# Fitting an antibody to the helices of a hemerythrin-like protein

The surface our antibody covers is mostly helical, with small and nonpolar side chains lying among arginines and acidic residues. It belongs to a hemerythrin-like domain-containing protein from Pseudoduganella. The structures and binding effects we will follow are all computed, and only experiments could confirm them.

Target: MEQQCLPADMVLGEPTLDTAHGKTFAALVNTLALPEDQFMAAYGDVVDGIETDFRYEEQLMESFQCPDAALHRAQHARMLAGLHHAESALMQGDADPAHRALRALVDWLPFHIVTQDRHLLRMVRQGNGAAPVPAY

Starting antibody Fv: VH: EVQLVESGGGLVQPGGSLRLSCAASGFTDIFQYDHWVRQAPGKGLEWVASIYPFLGGIYYADSVKGRFTISADTSKNTAYLQMNSLRAEDTAVYYCARDKSSHYFAYWGQGTLVTVSS VL: DIQMTQSPSSLSASVGDRVTITCRASQSVYQFLAWYQQKPGKAPKLLIYSASRLQSGVPSRFSGSRSGTDFTLTISSLQPEDFATYYCQQLLSSPYTFGQGTKVEIK

Here is the predicted structure of the unmutated complex.
């Protein structure tokens, strides 16, 4: 698979989050490039990775008692609902919704990072200083 | 099969307003984008605006920011382009477009002409 | 903003010729590039998506390729119905810019 660099507008300057975001971006771009006979399994792997990343962020918000957690969780829930809906179509042999869903994630990720993950990082740093965020 | 029909074009004076509609038929899902692309007479294609209702994404070309507003009514499967403070350089055929599977503009309407002239 | 520089702006060729049109992105757009054909008075038609994938119903004489930020549309054997203007478009991020277009005239 082609390695993809994290776009500059997605860099927060925190190694744990930037590494996770970079892995997610690369997975999206690479999966969208796969032949159709490889796409179904790779889609499932991307969804699993997204769920893991969202769970980590939500656990971080809980640990630091972030007051804005509801909006952040709502963004996660809406995206996951869409990914699962598209996965259902994929399992029935229609890959079009899944391609659109992954493409939508490519568009969504910079917005989510700049609005919600940057805010989460600010709240974590207020409670934890300049120390790196916990590892996954 | 997706079919797109634009409407609302016409002749308008500078400073005037028009509202374009793009009625879509056929299959849609929650990740559907709606796009507007324009083409001035004898010129190339210019992307104008896109909307992604599911995640609230709204995007404009710099040439139309503050004057044009894209919106969508997902229950009617219809996108809109409200064009205000129109200028002569907005004269163009306006197309709406949607993707099929790979997020590329696979479906296009036939276009609606907007002429801005005194 | 990502600039798409398309060349040539026009060309003339004979039926049967191999035609190559190029498009350069000012930064990486990965595979998120499309090619369109437009005939006079008609809406654009998608030819190539994801840089190199042929859209359904498009003749196999059309192909696309990518080398870094350089993208190429090739018509292996030009036909009379291929008289048209061709556009590339990047679809990585807004503004979703088009190239300037290449007008292909058949002698």
């Amino acid at each position: 698979m082609e390695q993809q660099c994290l776009p500059a507008d997605m860099v927060l300057g925190e190694p744990t989050l930037d590494t996770a975001h970079g892995k997610t971006f690369a997975a999206l771009v690479n999966t969208l490039a796969l032949p159709e006979d490889q796409f179904m399994a790779a889609y499932g792997d991307v969804v699993d990775g997204i769920e893991t990343d969202f769970r980590y962020e939500e656990q971080l918000m809980e640990s630091f008692q972030c007051p804005d957690a509801a909006l952040h969780r709502a963004q996660h829930a809406r995206m996951l609902a869409g990914l699962h809906h598209a996965e259902s179509a994929l399992m029935q042999g229609d890959a079009d919704p899944a391609h659109r869903a992954l493409r939508a994630l490519v568009d969504w990720l910079p917005f989510h990072i700049v609005t919600q993950d940057r805010h989460l990082l600010r709240m974590v740093r207020q409670g934890n200083g300049a120390a790196p965020v916990p590892a996954y | 099969e997706v079919q797109l029909v634009e409407s609302g074009g016409g002749l308008v004076q500078p400073g005037g307003s028009l509202r374009l509609s793009c009625a879509a038929s056929g299959f849609t899902d929650i990740f559907q984008y709606d796009h507007w692309v324009r083409q001035a007479p004898g010129k190339g294609l210019e992307w104008v605006a896109s909307i992604y209702p599911f995640l609230g994404g709204i995007y404009y070309a710099d040439s139309v920011k503050g004057r044009f507003t894209i919106s969508a009514d997902t229950s009617k499967n219809t996108a809109y382009l409200q064009m205000n403070s129109l200028r002569a350089e907005d004269t163009a055929v306006y197309y709406c477009a949607r993707d099929k599977s790979s997020h590329y503009f696979a479906y296009w309407g036939q276009g609606t002409l907007v002429t801005v002239s005194s | 903003d990502i600039q798409m520089t398309q060349s040539p702006s026009s060309l003339s060729a004979s039926v049967g010729d191999r035609v190559t049109i190029t498009c350069r992105a000012s930064q990486s757009v990965y595979q998120f590039l499309a090619w369109y054909q437009q005939k006079p008075g008609k809406a654009p038609k998608l030819l190539i998506y994801s840089a190199s994938r042929l859209q359904s119903g498009v003749p196999s004489r059309f192909s696309g390729s990518r080398s870094g930020t350089d993208f190429t549309l090739t018509i292996s054997s030009l036909q009379p119905e291929d008289f048209a203007t061709y556009y590339c478009q990047q679809l990585l991020s807004s503004p979703y810019t088009f190239g300037q277009g290449t007008k292909v005239e058949i002698k």

Numbering runs sequentially along each chain. Binder residues are labelled VH or VL, and the others are the target's.

At the outset, VH Phe31 lies among Met79, Gly82, Arg100, Ala101 and Ala104. VH Asp29 pairs with Arg100, VH Lys100 with Asp96, and VL aromatics cover Val29. Each variant is built on the parent, our best design so far, and compared with it.

## 1. VH K100S

VH K100S is predicted to destabilize the complex severely. In CDR-H3, VH Lys100 makes a salt bridge with Asp96 and a backbone hydrogen bond to Arg100. Serine has neither the charge nor the reach for that bridge, a plausible explanation, although the model cannot place this variant reliably.

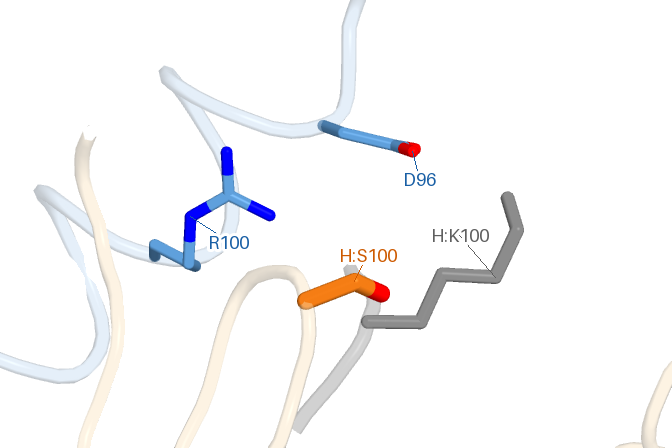
VH K100S laid onto the parent's pose, with the old side chain gray, the new one orange, and target Asp96 and Arg100 blue. These views use one predicted model apiece and draw its polar contacts as dashes; the text goes by what most predictions agree on, which may be fewer bonds.

## 2. VH F27Y and VH S101N

VH F27Y with VH S101N comes out about level in the prediction. The tyrosine turns a marginal CDR-H1 contact into packing and a hydrogen bond with Arg100, while the asparagine largely gives up serine's contact with Asp96. These effects may cancel, and we keep the parent.

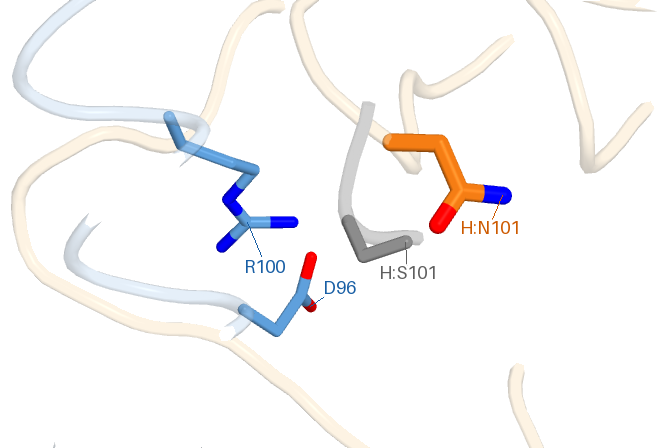
VH S101N beside target Asp96 and Arg100.

## 3. VH S101A and VL Y30I

Combining VH S101A and VL Y30I is computed to be highly unfavorable. In the parent, VH Ser101 touches Asp96, while VL Tyr30 covers Gln4, Phe25 and Val29 and hydrogen-bonds to the Cys5 backbone. Both substitutions remove a hydroxyl, and one removes a ring. No dependable structure emerges, and either could be responsible.

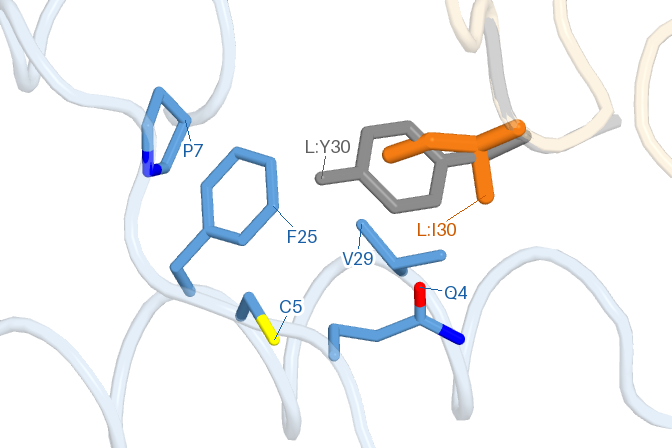
VL Y30I overlaid on the parent's pose, near target Gln4, Cys5, Phe25 and Val29.

## 4. VH D29A and VL Y96W

With VH D29A and VL Y96W, the antibody is much less likely to bind, by the model. Alanine cannot keep aspartate's salt bridge with Arg100, and tryptophan adds bulk where tyrosine only grazes Arg103 and Asp107. Lost attraction or crowding could matter, but the new arrangement is uncertain.

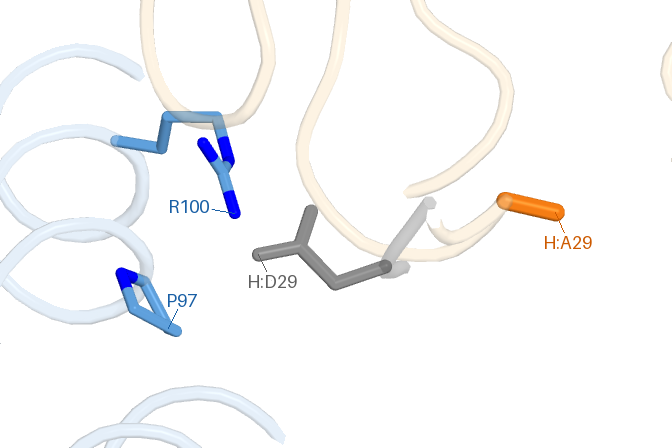
VH D29A placed on the parent's pose, beside target Pro97 and Arg100.

## 5. VH K100Y

VH K100Y comes out far behind in the prediction. Tyrosine is large but neutral, so it cannot replace the salt bridge to Asp96, and the model finds no convincing placement. Since serine fares similarly, we can infer that charge matters more than size here.

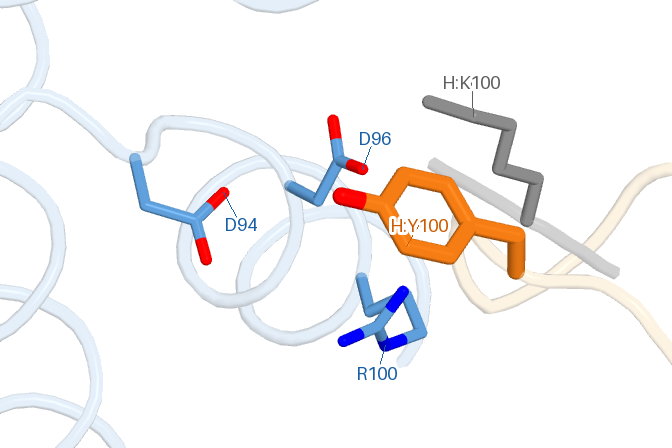
VH K100Y overlaid on the parent's pose, with target Asp94, Asp96 and Arg100.

## 6. VH F31I

VH F31I is predicted to diminish binding sharply. The parent's ring spans Met79 and Gly82 on one side and Arg100, Ala101 and Ala104 on the other. Isoleucine is also hydrophobic, but shorter and branched next to the backbone. That shape may fit poorly, though we have no trustworthy structure to check.

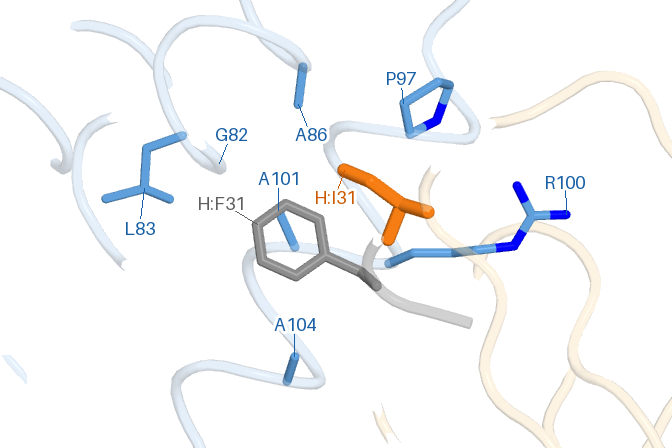
VH F31I among target Gly82, Ala86, Pro97, Arg100, Ala101 and Ala104.

## 7. VH Y52F and VL F32W

Together, VH Y52F and VL F32W are predicted to destabilize the complex greatly. The first removes a hydroxyl from the ring against Ala104. The second enlarges a ring already surrounded by Val29, Leu32, Arg103 and Val106. Crowding is possible, but the pose is unresolved and neither substitution is tested alone.

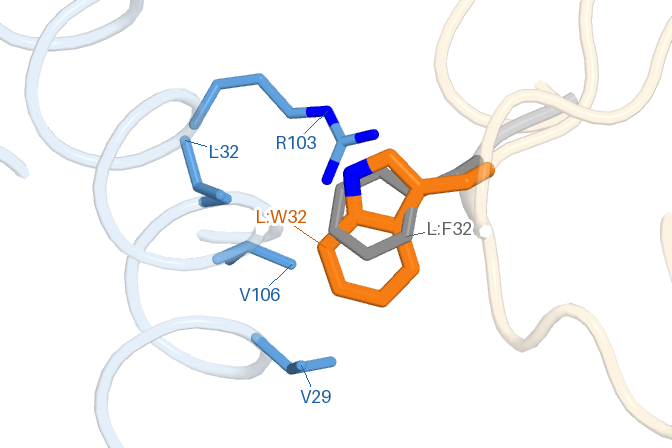
VL F32W set onto the parent's pose, among target Val29, Leu32, Arg103 and Val106.

## 8. VH Y52I

VH Y52I is computed to be favorable, and this variant becomes the parent. Notice that isoleucine hardly reaches Ala104, on which tyrosine rests. The gains lie elsewhere: VH Leu55 now meets Ala104, and VH Ser101 forms a backbone-to-backbone hydrogen bond with Arg100. A smaller CDR-H2 residue may let the neighboring loops settle closer.

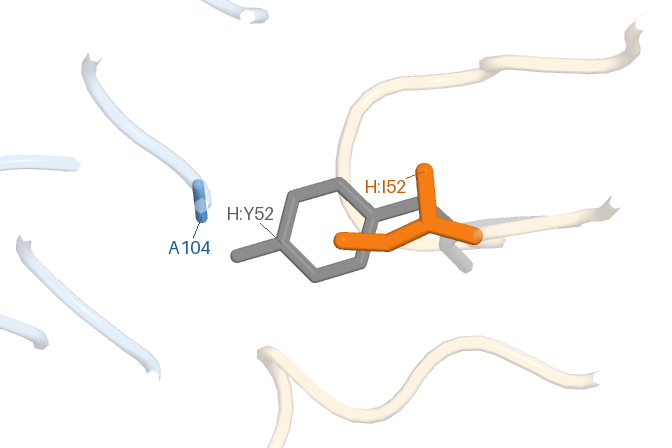
VH Y52I next to target Ala104.

## 9. VH F31L and VH S101K

VH F31L with VH S101K is predicted to boost binding, and both carry forward. Leucine keeps Gly82, Arg100 and Ala101 as neighbors but trades Met79 and Ala104 for His85 and Pro97. Lysine stays against Asp96, reaches His99 and forms a salt bridge with Glu36, though serine's backbone bond disappears. Meanwhile, VH Asp29 exchanges its Arg100 bridge for a hydrogen bond to His85. A long cation seems suited to this acidic patch, but we cannot divide the credit.

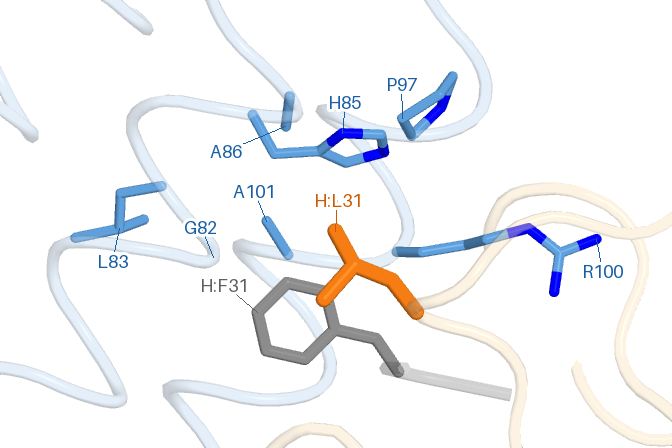
VH F31L among target Gly82, His85, Ala86, Pro97, Arg100 and Ala101.

## 10. VH Y33W and VH K100Y

VH Y33W plus VH K100Y falls far behind in the prediction. VH Tyr33 rests on Ala104 and hydrogen-bonds to Asp107, whereas tryptophan merely leans on Asp107. At VH position 100, both lysine and tyrosine only brush Arg100 in these poses. The lost hydrogen bond is a suspect, but so is K100Y, given its earlier result alone.

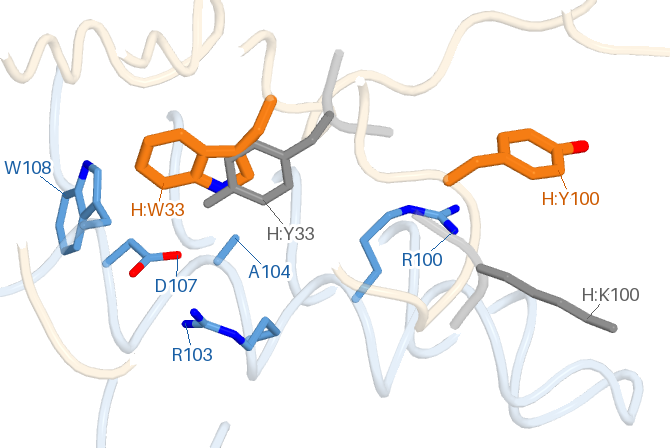
VH Y33W and VH K100Y with target Arg100, Arg103, Ala104, Asp107 and Trp108.

## 11. VH Y59F and VL Y30G

The pairing of VH Y59F and VL Y30G is computed to be strongly unfavorable. Phenylalanine sits more closely against Asp107 but offers the carboxylate no polar partner. Glycine surrenders tyrosine's packing on Glu2, Phe25 and Val29 and its bond to the Cys5 backbone, leaving a faint touch on Gln4. Uncovering that patch probably contributes.

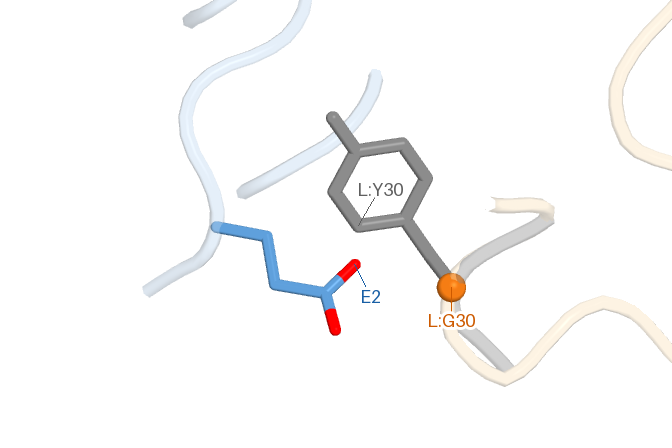
VL Y30G near target Glu2, with the parent laid onto the variant's pose.

## 12. VH I30T

VH I30T makes the antibody far less likely to bind, by the model. Isoleucine lies against His85, while the smaller, polar threonine finds no lasting contact. VH Asp29 also loses its bond to His85, VH Leu31 leaves Gly82, and VH Tyr33 loses its bond to Asp107. This suggests that isoleucine helps position the whole CDR-H1 loop.

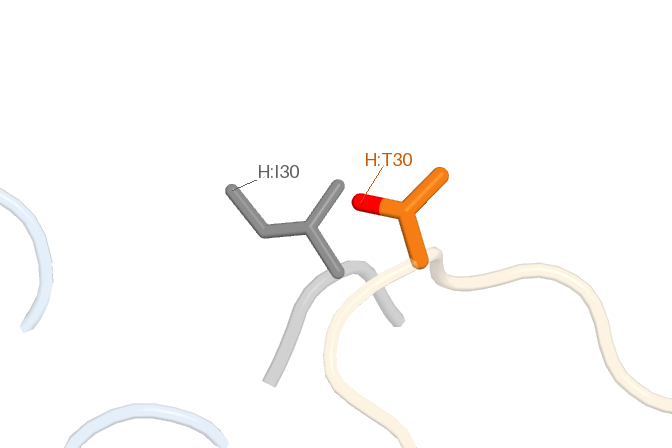
VH I30T, with the parent laid onto the variant's pose and no target residue near enough to draw.

## 13. VH I52Y and VL Q31Y

VH I52Y and VL Q31Y are together predicted to stabilize the complex, giving us a new parent. The restored VH Tyr52 rests on Ala104, while VL Tyr31 gives up glutamine's bond to the Val29 backbone and only skims Ala33. Elsewhere, VH Phe54 gains packing on Arg78, VH Leu55 meets Trp108, and the VH Leu31 backbone bonds to Arg100. Because this reverses an earlier favorable substitution, context probably matters; the direct contacts do not explain the gain.

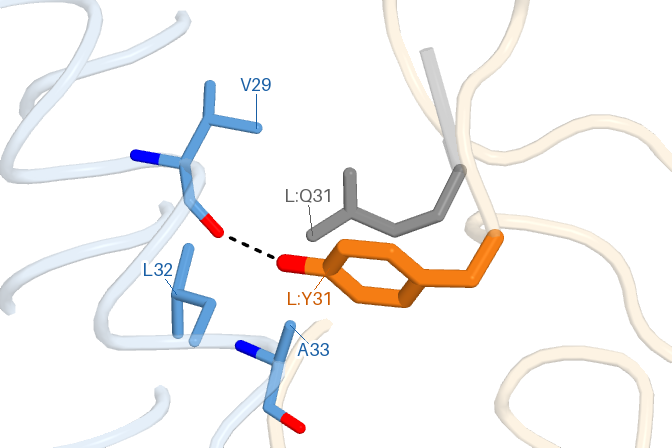
VL Q31Y beside target Val29, Leu32 and Ala33.

## 14. VH Y33K and VH K101S

VH Y33K with VH K101S is predicted to diminish binding greatly. VH Lys33 forms a salt bridge with Asp107, but loses tyrosine's packing on Ala104 and sits near the like charge of Arg103. VH Ser101 offers a hydrogen bond to Asp96 in place of lysine's bridges to Glu36 and Asp96. Repulsion and lost attraction may both contribute.

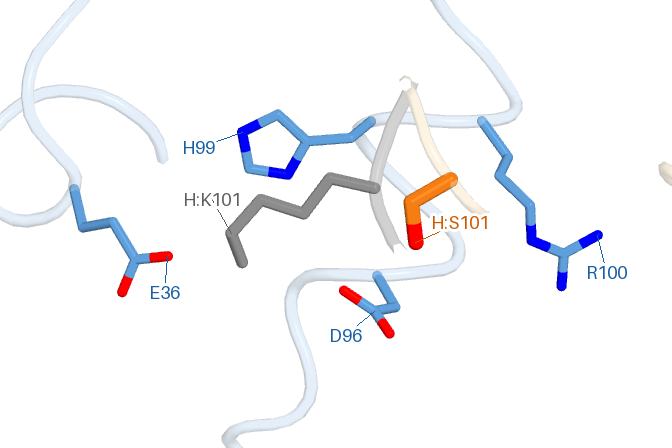
VH K101S with target Glu36, Asp96, His99 and Arg100.

## 15. VH L55I and VH Y59F

The variant carrying VH L55I and VH Y59F comes out far behind in the prediction. Isoleucine keeps leucine's contact with Met79 but leaves Arg78 and Trp108 for Gly82, Ala101 and Ala104. Either ring at VH position 59 touches Asp107. VH Tyr33 loses its bond to Asp107 and VH Phe54 its packing on Arg78, so two conservative substitutions appear to shift the wider interface.

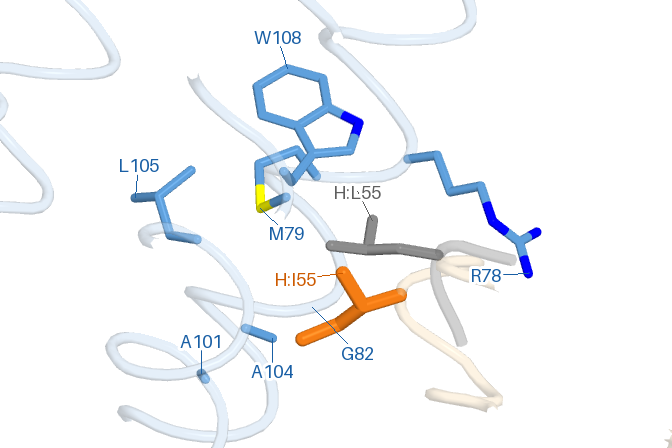
VH L55I among target Arg78, Met79, Gly82, Ala101, Ala104 and Trp108.

## What this target wants

Our best design is variant 13, which comes out far ahead of the start in the prediction and has a confidently modelled interface. It carries VH F31L, VH S101K and VL Q31Y, with VH position 52 back at tyrosine.

Final Fv: VH: EVQLVESGGGLVQPGGSLRLSCAASGFTDILQYDHWVRQAPGKGLEWVASIYPFLGGIYYADSVKGRFTISADTSKNTAYLQMNSLRAEDTAVYYCARDKKSHYFAYWGQGTLVTVSS VL: DIQMTQSPSSLSASVGDRVTITCRASQSVYYFLAWYQQKPGKAPKLLIYSASRLQSGVPSRFSGSRSGTDFTLTISSLQPEDFATYYCQQLLSSPYTFGQGTKVEIK

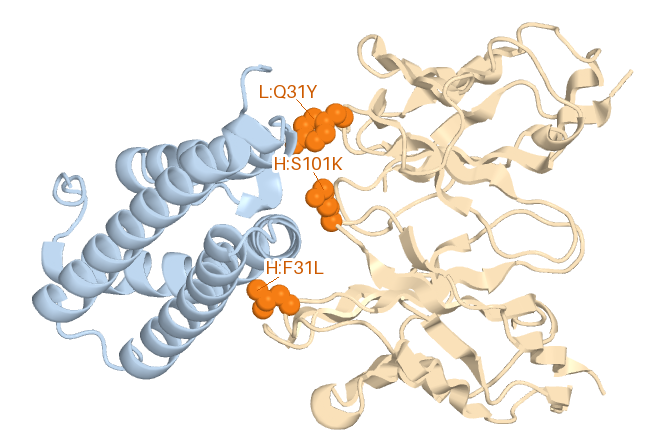
The whole final complex, target pale blue and binder pale orange, with side chains that differ from the start as orange spheres.

The predictions favor nonpolar side chains along the target's Arg78 to Ala86 stretch: VH Ile30 and VH Leu31 at His85, and VH Phe54 and VH Leu55 around Arg78. They favor lysines at VH positions 100 and 101, facing the acidic patch of Asp96 and Glu36. They also favor keeping VH Tyr33 as a neutral hydrogen-bond donor to Asp107, and VL Tyr30 and VL Phe32 as aromatic cover for Val29.

The clearest things to avoid, from single substitutions, are threonine at VH position 30, isoleucine at VH position 31 and loss of charge at VH position 100. The other preferences rest on paired substitutions or modelled contacts and are less certain. Nor do the predictions reward every salt bridge: the one from VH Asp29 to Arg100 returns in several unfavorable variants and is absent from the best. They seem to favor charge pairs that leave the surrounding packing intact.